# A helical minibinder against an archaeal mannose-6-phosphate isomerase domain

The starting design is a 71-residue helical minibinder. It lays its third helix and the preceding loop across the strands of its target, an archaeal protein containing a mannose-6-phosphate isomerase type II C-terminal domain. All structures and binding outcomes here come from computation, not measurement.

Starting binder: SEEIRKEVEKLKEEALKGPEKAKEAAEKLIKIAAEYGLKIKPAKFKNKEILYLYAYSLMNLAGKMVEAADQ

Target: MKKKLKNYLMDQRPWGFEEILTKNEKTTVKILNIKPKKRNSLQTHKYRSEFWQILENNAKLTIGKKVIKAKPGDNFFIKKKEPHRIQALDKQVKILEISFGEFNEKDIERKEDDFGRV

Predicted complex (target, then binder):
């Protein structure tokens, strides 16, 4: 069903993949899929804030200076310029991400990256 | 389909009436999204603007899922 969305895009990443369901229609809705024992980059954005909801399996999150153990149903708000990262434990993690503001790949500042993308 | 599409448009109008209506609309849109395979849990917000944007995001997504199902 999701793959039939007119503007659906699946972005492959070294840590998993992202499904873009809506893009820059006042907000952007994505599903992040993080492979077991992988994590995305520790990153910031200048021009958007984000809402996260854990959809499947437990995750370890970095938000600002806090490290948080999160479970399905937990929700988090990430302010502009606030460092954030998602780490999957033994199972793949699925996260709903809604971006408020402009989503632009050039607005990603990576502070740490296991895959050399800094 | 057509019935769900009309419901989504109605919920868009209801959400603009205030924070309580926006919360109610978001909860109903979560149920619609589940029918199309996206399982979202209810969320709570204290910030009125964030609640409107969250509800808007779900309404926009639900509308697109209904359109996609008609293809």
């Amino acid at each position: 069903m999701k793959k039939k969305l007119k503007n659906y895009l699946m972005d492959q990443r070294p840590w998993g993949f992202e499904e873009i369901l809506t893009k820059n229609e006042k907000t952007t809705v994505k599903i992040l899929n993080i492979k077991p024992k992988k994590r995305n980059s520790l990153q910031t954005h200048k021009y958007r804030s984000e809402f996260w909801q854990i959809l499947e399996n437990n995750a370890k999150l970095t938000i600002g200076k806090k490290v948080i153990k999160a479970k399905p149903g937990d929700n988090f708000f990430i302010k502009k310029k606030e460092p954030h990262r998602i780490q999957a434990l033994d199972k793949q993690v699925k996260i709903l991400e809604i971006s408020f503001g402009e989503f632009n790949e050039k607005d990603i500042e990576r502070k740490e990256d296991d895959f050399g993308r800094v | 389909s057509e019935e769900i599409r009309k419901e989504v448009e109605k919920l868009k109008e209801e959400a603009l009436k205030g924070p309580e209506k926006a919360k109610e609309a978001a909860e109903k849109l979560i149920k619609i999204a589940a029918e199309y395979g996206l399982k979202i849990k209810p969320a709570k917000f204290k910030n009125k603007e964030i609640l409107y944007l969250y509800a808007y995001s779900l309404m926009n997504l639900a509308g697109k899922m209904v359109e996609a199902a008609d293809q």

The binder's loop and the start of helix 3 cover a hydrophobic patch that includes target F51, F77, L96, I98 and F100. The helix then passes target E25 and ends beside the target's N-terminus. Every replacement is made in the binder and judged against the baseline, the best design so far.

## The loop and the hydrophobic patch

What happens with K to Y at position 41 and F to L at position 45? K41 lies against target Q53 and G73, with a backbone hydrogen bond to Q53, while F45 rests on target F51. Predicted affinity is about the same, so the baseline stays. Y41 also reaches target L55 and P72, and L45 adds target N75, but binder A43 leaves F51. Gains and losses may cancel.

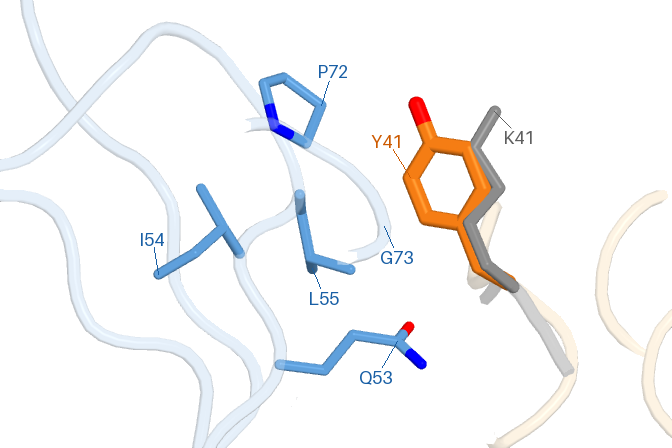
K to Y at position 41 is shown near target Q53, L55, P72 and G73, with the old side chain gray, the new one orange and target residues blue. Dashes in these pictures mark polar contacts in a single prediction; a bond that most other predictions lack is treated as absent in the text.

How about K to L at position 41, Y to V at position 54 and A to Y at position 69? Besides K41's hold on target Q53, this involves Y54 on target F51 and I98, and A69 on target M1. Predicted affinity is far lower, and no reliable complex emerges. Valine might leave a cavity where the ring sat, but the three effects cannot be separated.

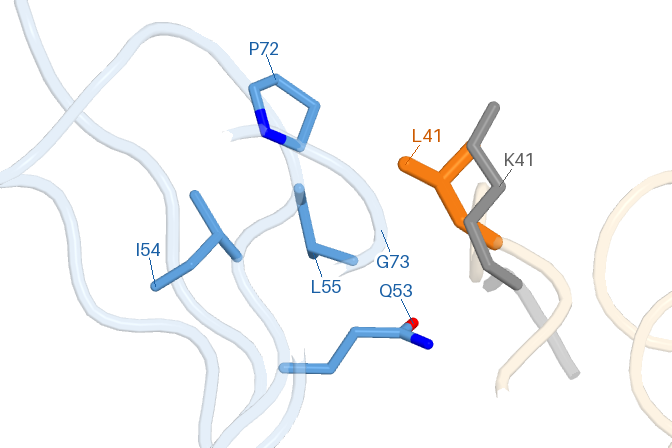
K to L at position 41 is shown with target Q53, L55, P72 and G73.

What does I to E at position 50 do, where isoleucine sits against target F77 and F100? It is predicted to impair binding. E50 keeps F77 but loses F100, and farther along the helix N60 loses its hydrogen bond to target E25. A carboxylate probably pays to shed water beside these aromatic rings.

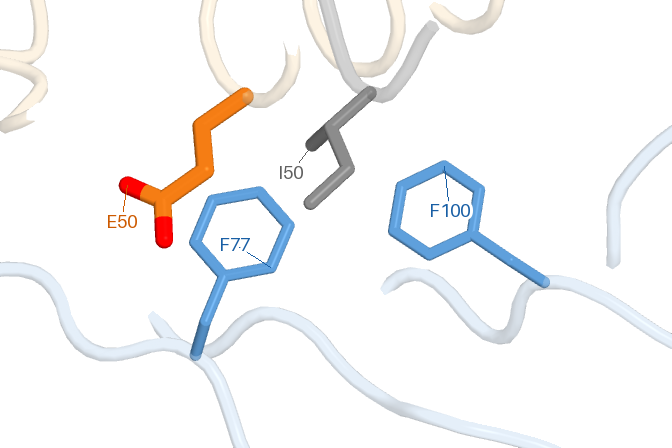
I to E at position 50 is shown with target F77 and F100.

## Helix 3 and the target's N-terminal side

What follows from N to V at position 60, K to H at position 64 and M to K at position 65? N60 hydrogen-bonds to target E25, K64 forms a salt bridge with E25 and touches target T22, and M65 grazes target M1, K2 and L5. The set is computed to be strongly unfavorable, leaving the binder's placement uncertain. Lysine at 65 may be repelled by the lysine-rich target N-terminus, though this trial cannot single it out.

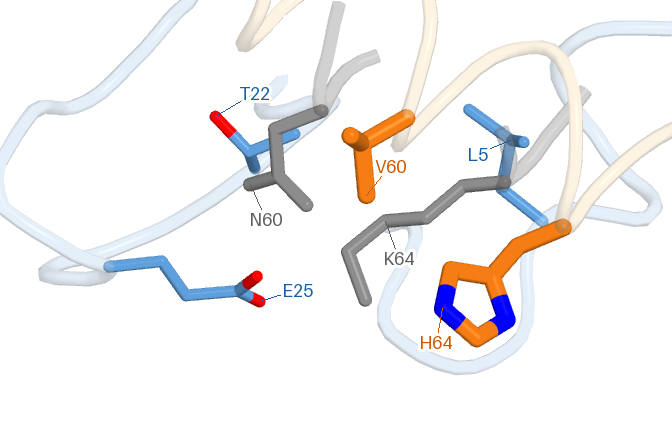
N to V at position 60 and K to H at position 64 are overlaid on the baseline's pose near target L5, T22 and E25.

Next, what of L to F at position 38 with A to Q at position 68? L38 touches target I31, and A68 nestles against target K4 and L5. The pair is expected to hurt badly, and the model finds no convincing pose. Both side chains grow, so crowding is plausible at either site.

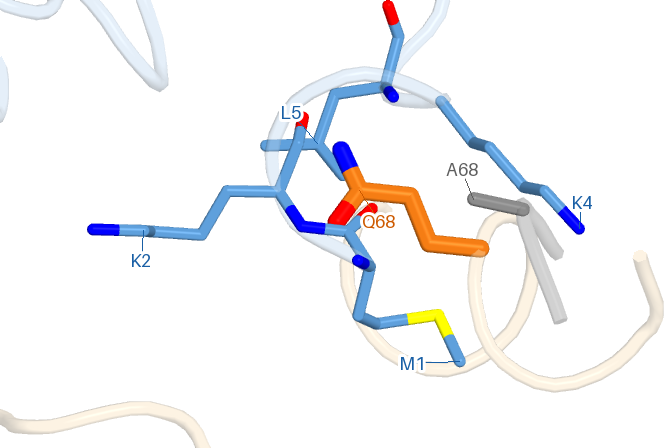
A to Q at position 68 is overlaid on the baseline's pose near target M1, K2, K4 and L5.

And L to K at position 38, K to M at position 41 and A to G at position 68? The old residues meet target I31, Q53 and G73, and K4 and L5, respectively. Predicted affinity decreases sharply, again without a dependable structure. Lysine brings charge to a hydrophobic contact and glycine tends to loosen helices, so either could contribute.

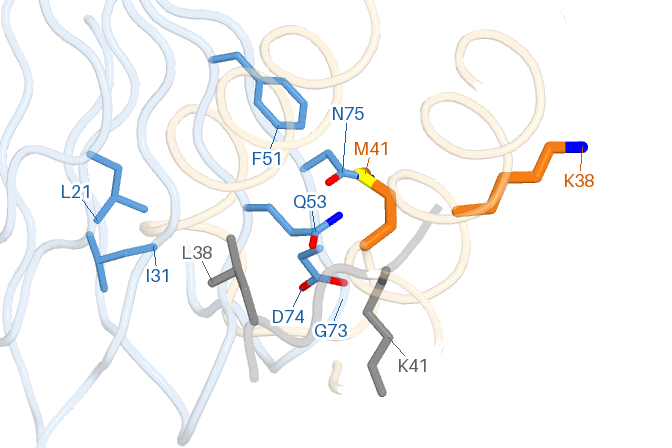
L to K at position 38 and K to M at position 41 are overlaid on the baseline's pose near target L21, I31, Q53 and G73.

What if I to H at position 50 accompanies N to V at position 60 and K to H at position 64? I50 covers target F77 and F100, while N60 and K64 both bond to target E25. This is predicted to improve binding, and it becomes the baseline. H50 touches F77, V60 lies against target T22 and E25, and H64 hydrogen-bonds to E25, so the salt bridge appears dispensable. The same replacements at 60 and 64 fared poorly earlier, which suggests that K65 was harmful, that H50 helps, or both.

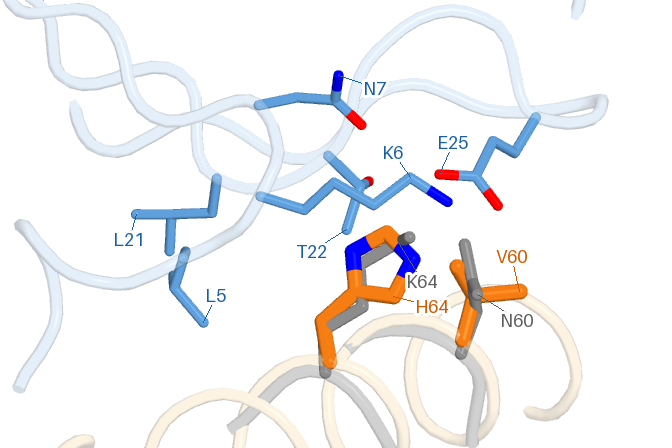
N to V at position 60 and K to H at position 64 are shown with target K6, T22 and E25.

How does H to D at position 64 fare, given histidine's hydrogen bond to target E25? Predicted affinity is lower. D64 gains a salt bridge with target K6 but puts its negative charge close to E25. That repulsion and the lost hydrogen bond probably outweigh the new pairing.

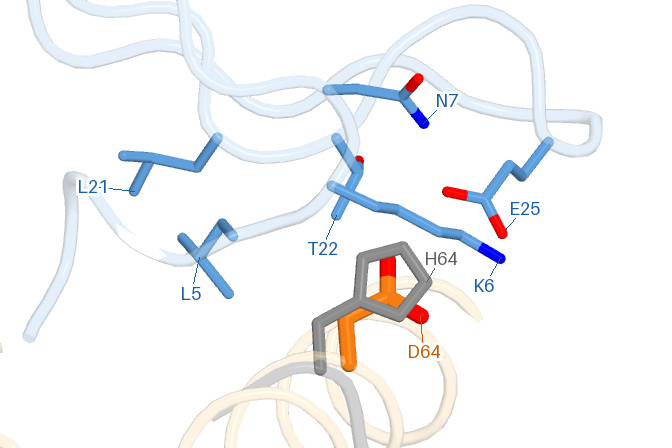
H to D at position 64 is shown with target K6, T22 and E25.

What comes of K to Y at position 41 with H to P at position 64? K41 meets target Q53 and G73, and H64 bonds to target E25. The combination is predicted to impair binding severely. Y41 repeats its earlier contacts, while P64 trades E25 for target L5, which binder M65 and A68 no longer reach. Since Y41 was tolerated in the first trial, helix distortion by proline is the likelier cause.

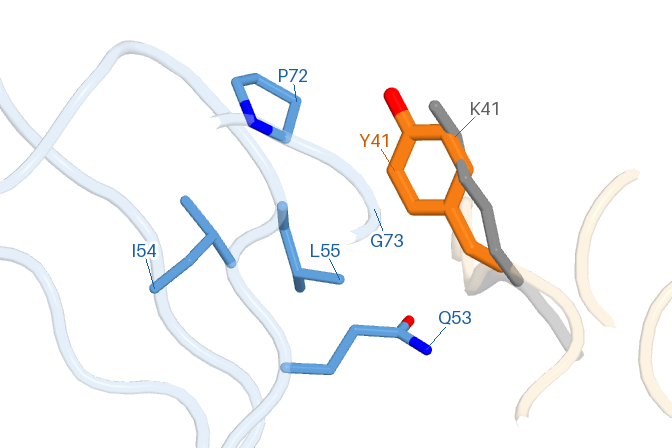
K to Y at position 41 is shown with target Q53, L55, P72 and G73.

## The loop and the length of the helix

What does L to K at position 38 do alone, where leucine meets target I31? It is computed to be highly unfavorable, with no trustworthy binding pose. This time the replacement is isolated, and the site seems to need a hydrophobic side chain, whether for the interface or for the binder's own fold.

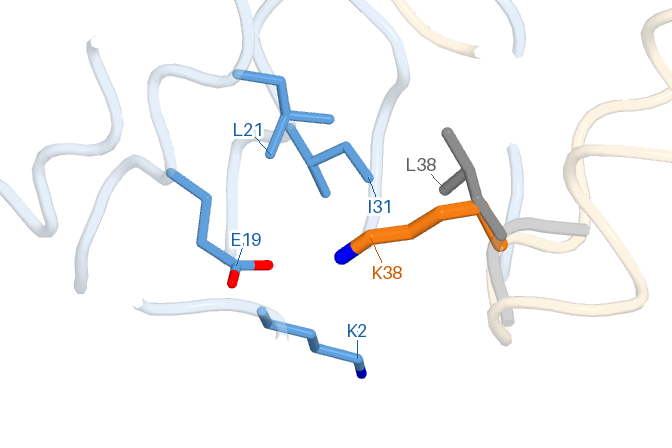
L to K at position 38 is shown with target K2, E19, L21 and I31.

How about I to Q at position 40, K to D at position 44 and H to V at position 50? I40 touches target L96, K44 brushes target N75, and H50 rests on target F77. Predicted affinity falls steeply, and the complex is poorly defined. Polar glutamine may suit L96 badly, but the other replacements could share responsibility.

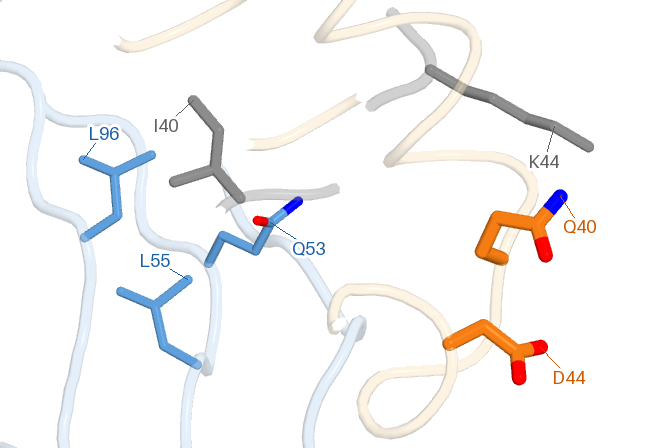
I to Q at position 40 and K to D at position 44 are overlaid on the baseline's pose near target Q53, L55 and L96.

What happens with Y to F at position 36 and V to G at position 60? Y36 contacts target M1, and V60 covers target T22 and E25. The pair is expected to hurt. F36 still touches M1, whereas G60 makes no lasting contact and binder M65 slips off target L5. Lost packing and a more flexible helix make glycine the stronger suspect.

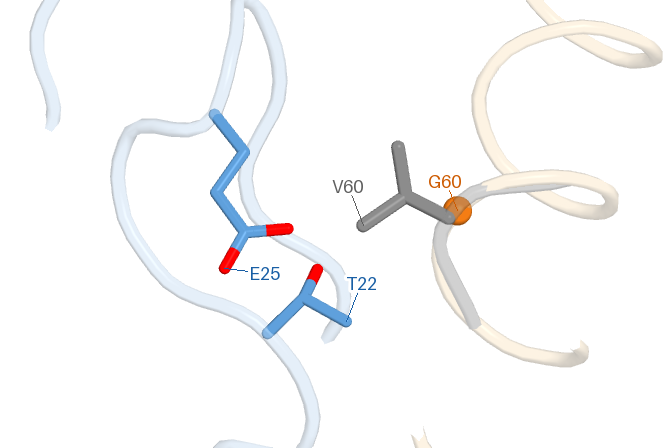
V to G at position 60 is shown with target T22 and E25.

What about L to F at position 38 with A to M at position 68, residues that touch target I31 and target K4 and L5, respectively? Predicted affinity is much lower. F38 leaves I31 for target L5, Y8 and L21, M68 adds target K3, and binder K41 loses target G73. More contacts need not mean a better fit, since the bulkier residues may be forcing a rearrangement.

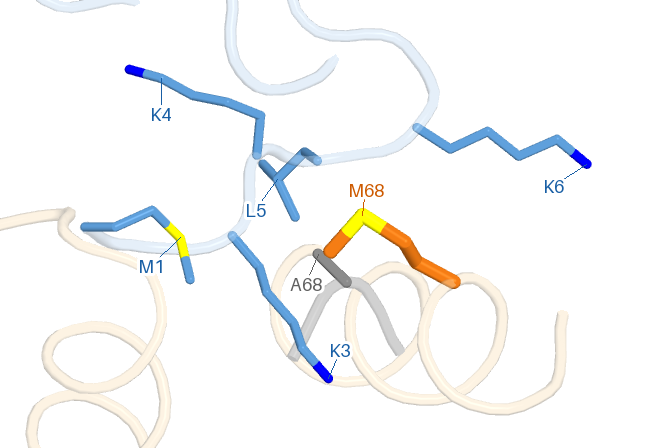
A to M at position 68 is shown with target K3, K4 and L5.

What follows from F to Y at position 45 and H to Y at position 64? F45 sits on target F51, and H64 bonds to target E25. Together they are predicted to impair binding greatly, and no credible pose remains. A buried hydroxyl at 45 or an oversized ring at 64 might explain it.

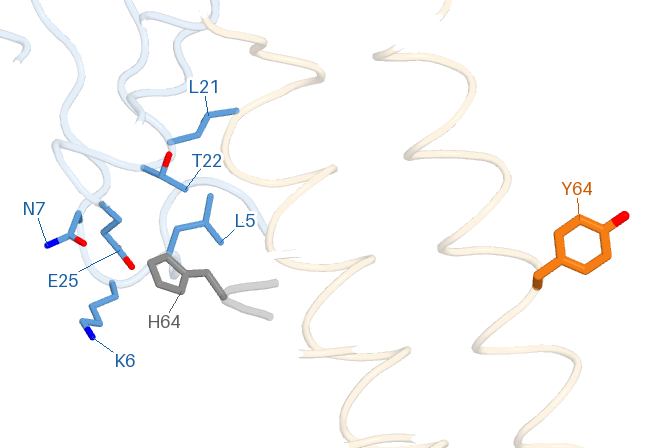
H to Y at position 64 is overlaid on the baseline's pose near target K6, T22 and E25.

How do L to I at position 53, Y to F at position 54 and A to S at position 69 fare? L53 touches target T27 and F100, Y54 covers target F51 and I98, and A69 now only skims target M1. These modest replacements are computed to be unfavorable. I53 loses T27, while F54 and S69 keep their predecessors' contacts. Leucine's shape may matter, although the trial does not isolate it.

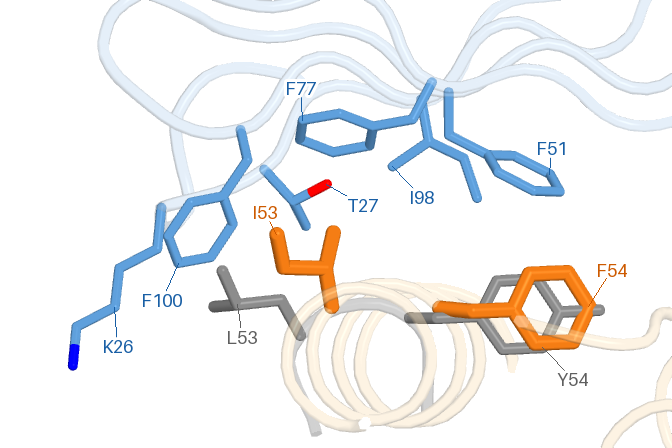
L to I at position 53 and Y to F at position 54 are shown with target T27, F51, I98 and F100.

## The loop and the helix tip

What do I to F at position 40 and G to R at position 63 bring? I40 touches target L96, and G63 has no regular target partner. Predicted affinity increases, and both enter the baseline. F40 spans target L55 and L96, plausibly covering more hydrophobic surface. R63 also stays clear of the target, but replacing glycine may steady the helix, so either could be responsible.

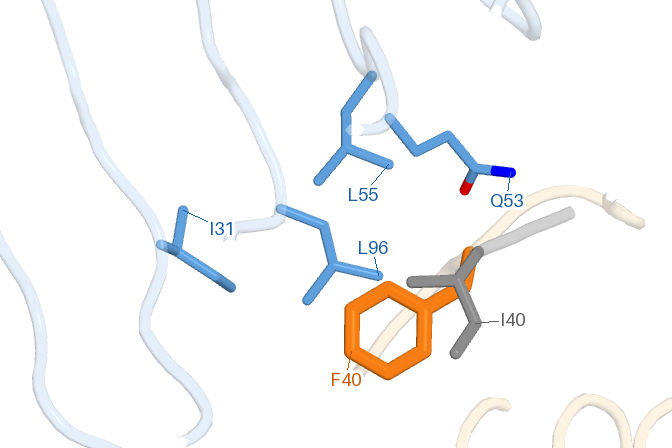
I to F at position 40 is shown with target I31, Q53, L55 and L96.

What about A to D at position 69, where alanine hardly reaches target M1? It is expected to help, and the baseline takes it on. D69 now lies against M1, while binder H64 loses a contact with target T22. Attraction to the target's positively charged N-terminal region is a possible reason, although no salt bridge is seen.

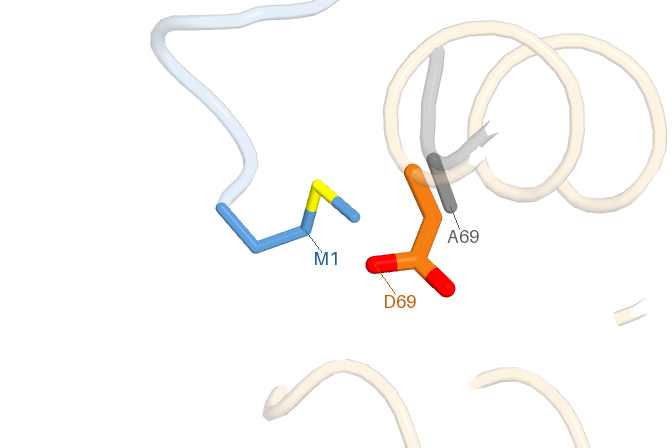
A to D at position 69 is shown with target M1.

What happens with E to K at position 24 and K to F at position 41? Binder E24 makes no steady target contact, and K41 meets target Q53 and G73. Predicted affinity is essentially unchanged, so neither is kept. K24 remains unengaged, F41 adds target L55 and P72, and binder L53 loses target T27. As with tyrosine, the backbone bond to Q53 survives and may matter more than the ring.

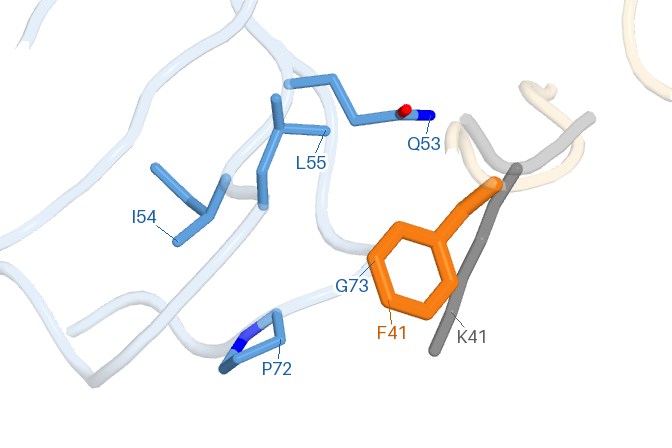
K to F at position 41 is shown with target Q53, L55, P72 and G73.

How does A to E at position 68 fare, where alanine rests against target K4 and L5? Predicted affinity decreases greatly. E68 keeps both neighbors, but binder Y36 and D69 lose target M1. The longer side chain probably displaces the target's N-terminus, a cost that nearby lysines do not repay.

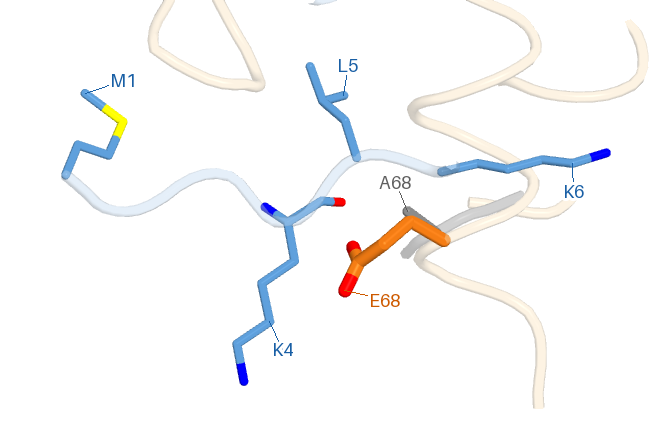
A to E at position 68 is shown with target M1, K4, L5 and K6.

## The interface as a whole

The best design carries F40, H50, V60, R63, H64 and D69. Its modelled interface is confident, and its predicted affinity is far higher than the starting design's.

Final binder: SEEIRKEVEKLKEEALKGPEKAKEAAEKLIKIAAEYGLKFKPAKFKNKEHLYLYAYSLMVLARHMVEADDQ

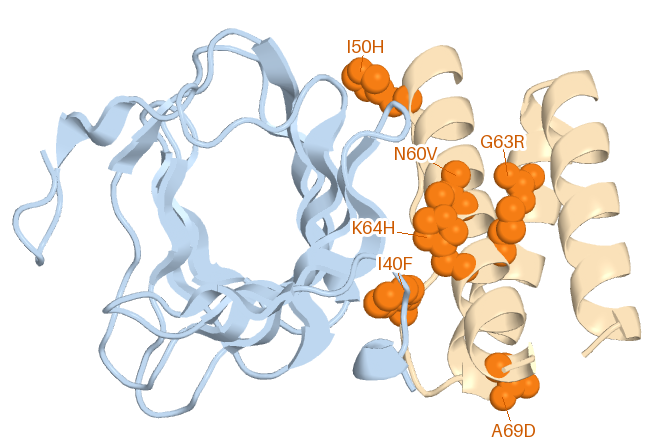
The final complex is shown with the target pale blue, the binder pale orange and the side chains that differ from the start as orange spheres.

The predictions favor a mostly hydrophobic cover for the target's strands: binder F40 on L55 and L96, F45 and Y54 on F51, L53 on T27 and F100, and L61 on L21 and T22. Binder H50 fits beside target F77 and F100, where glutamate is unfavorable. Backbone contact from position 41 to target Q53 and a hydrogen bond from binder S57 to target T27 complete this region, with no evident gain from an aromatic at 41.

Near target E25, the predictions favor valine at 60 and a hydrogen-bonding histidine at 64. At the helix tip they favor alanine at 68 and aspartate at 69. Leucine is best kept at 38, even though it is not a steady contact in the final model. What to avoid is charge at 38, an acid at 50, 64 or 68, and probably also bulk at 38 or 68 and glycine or proline along the binding helix.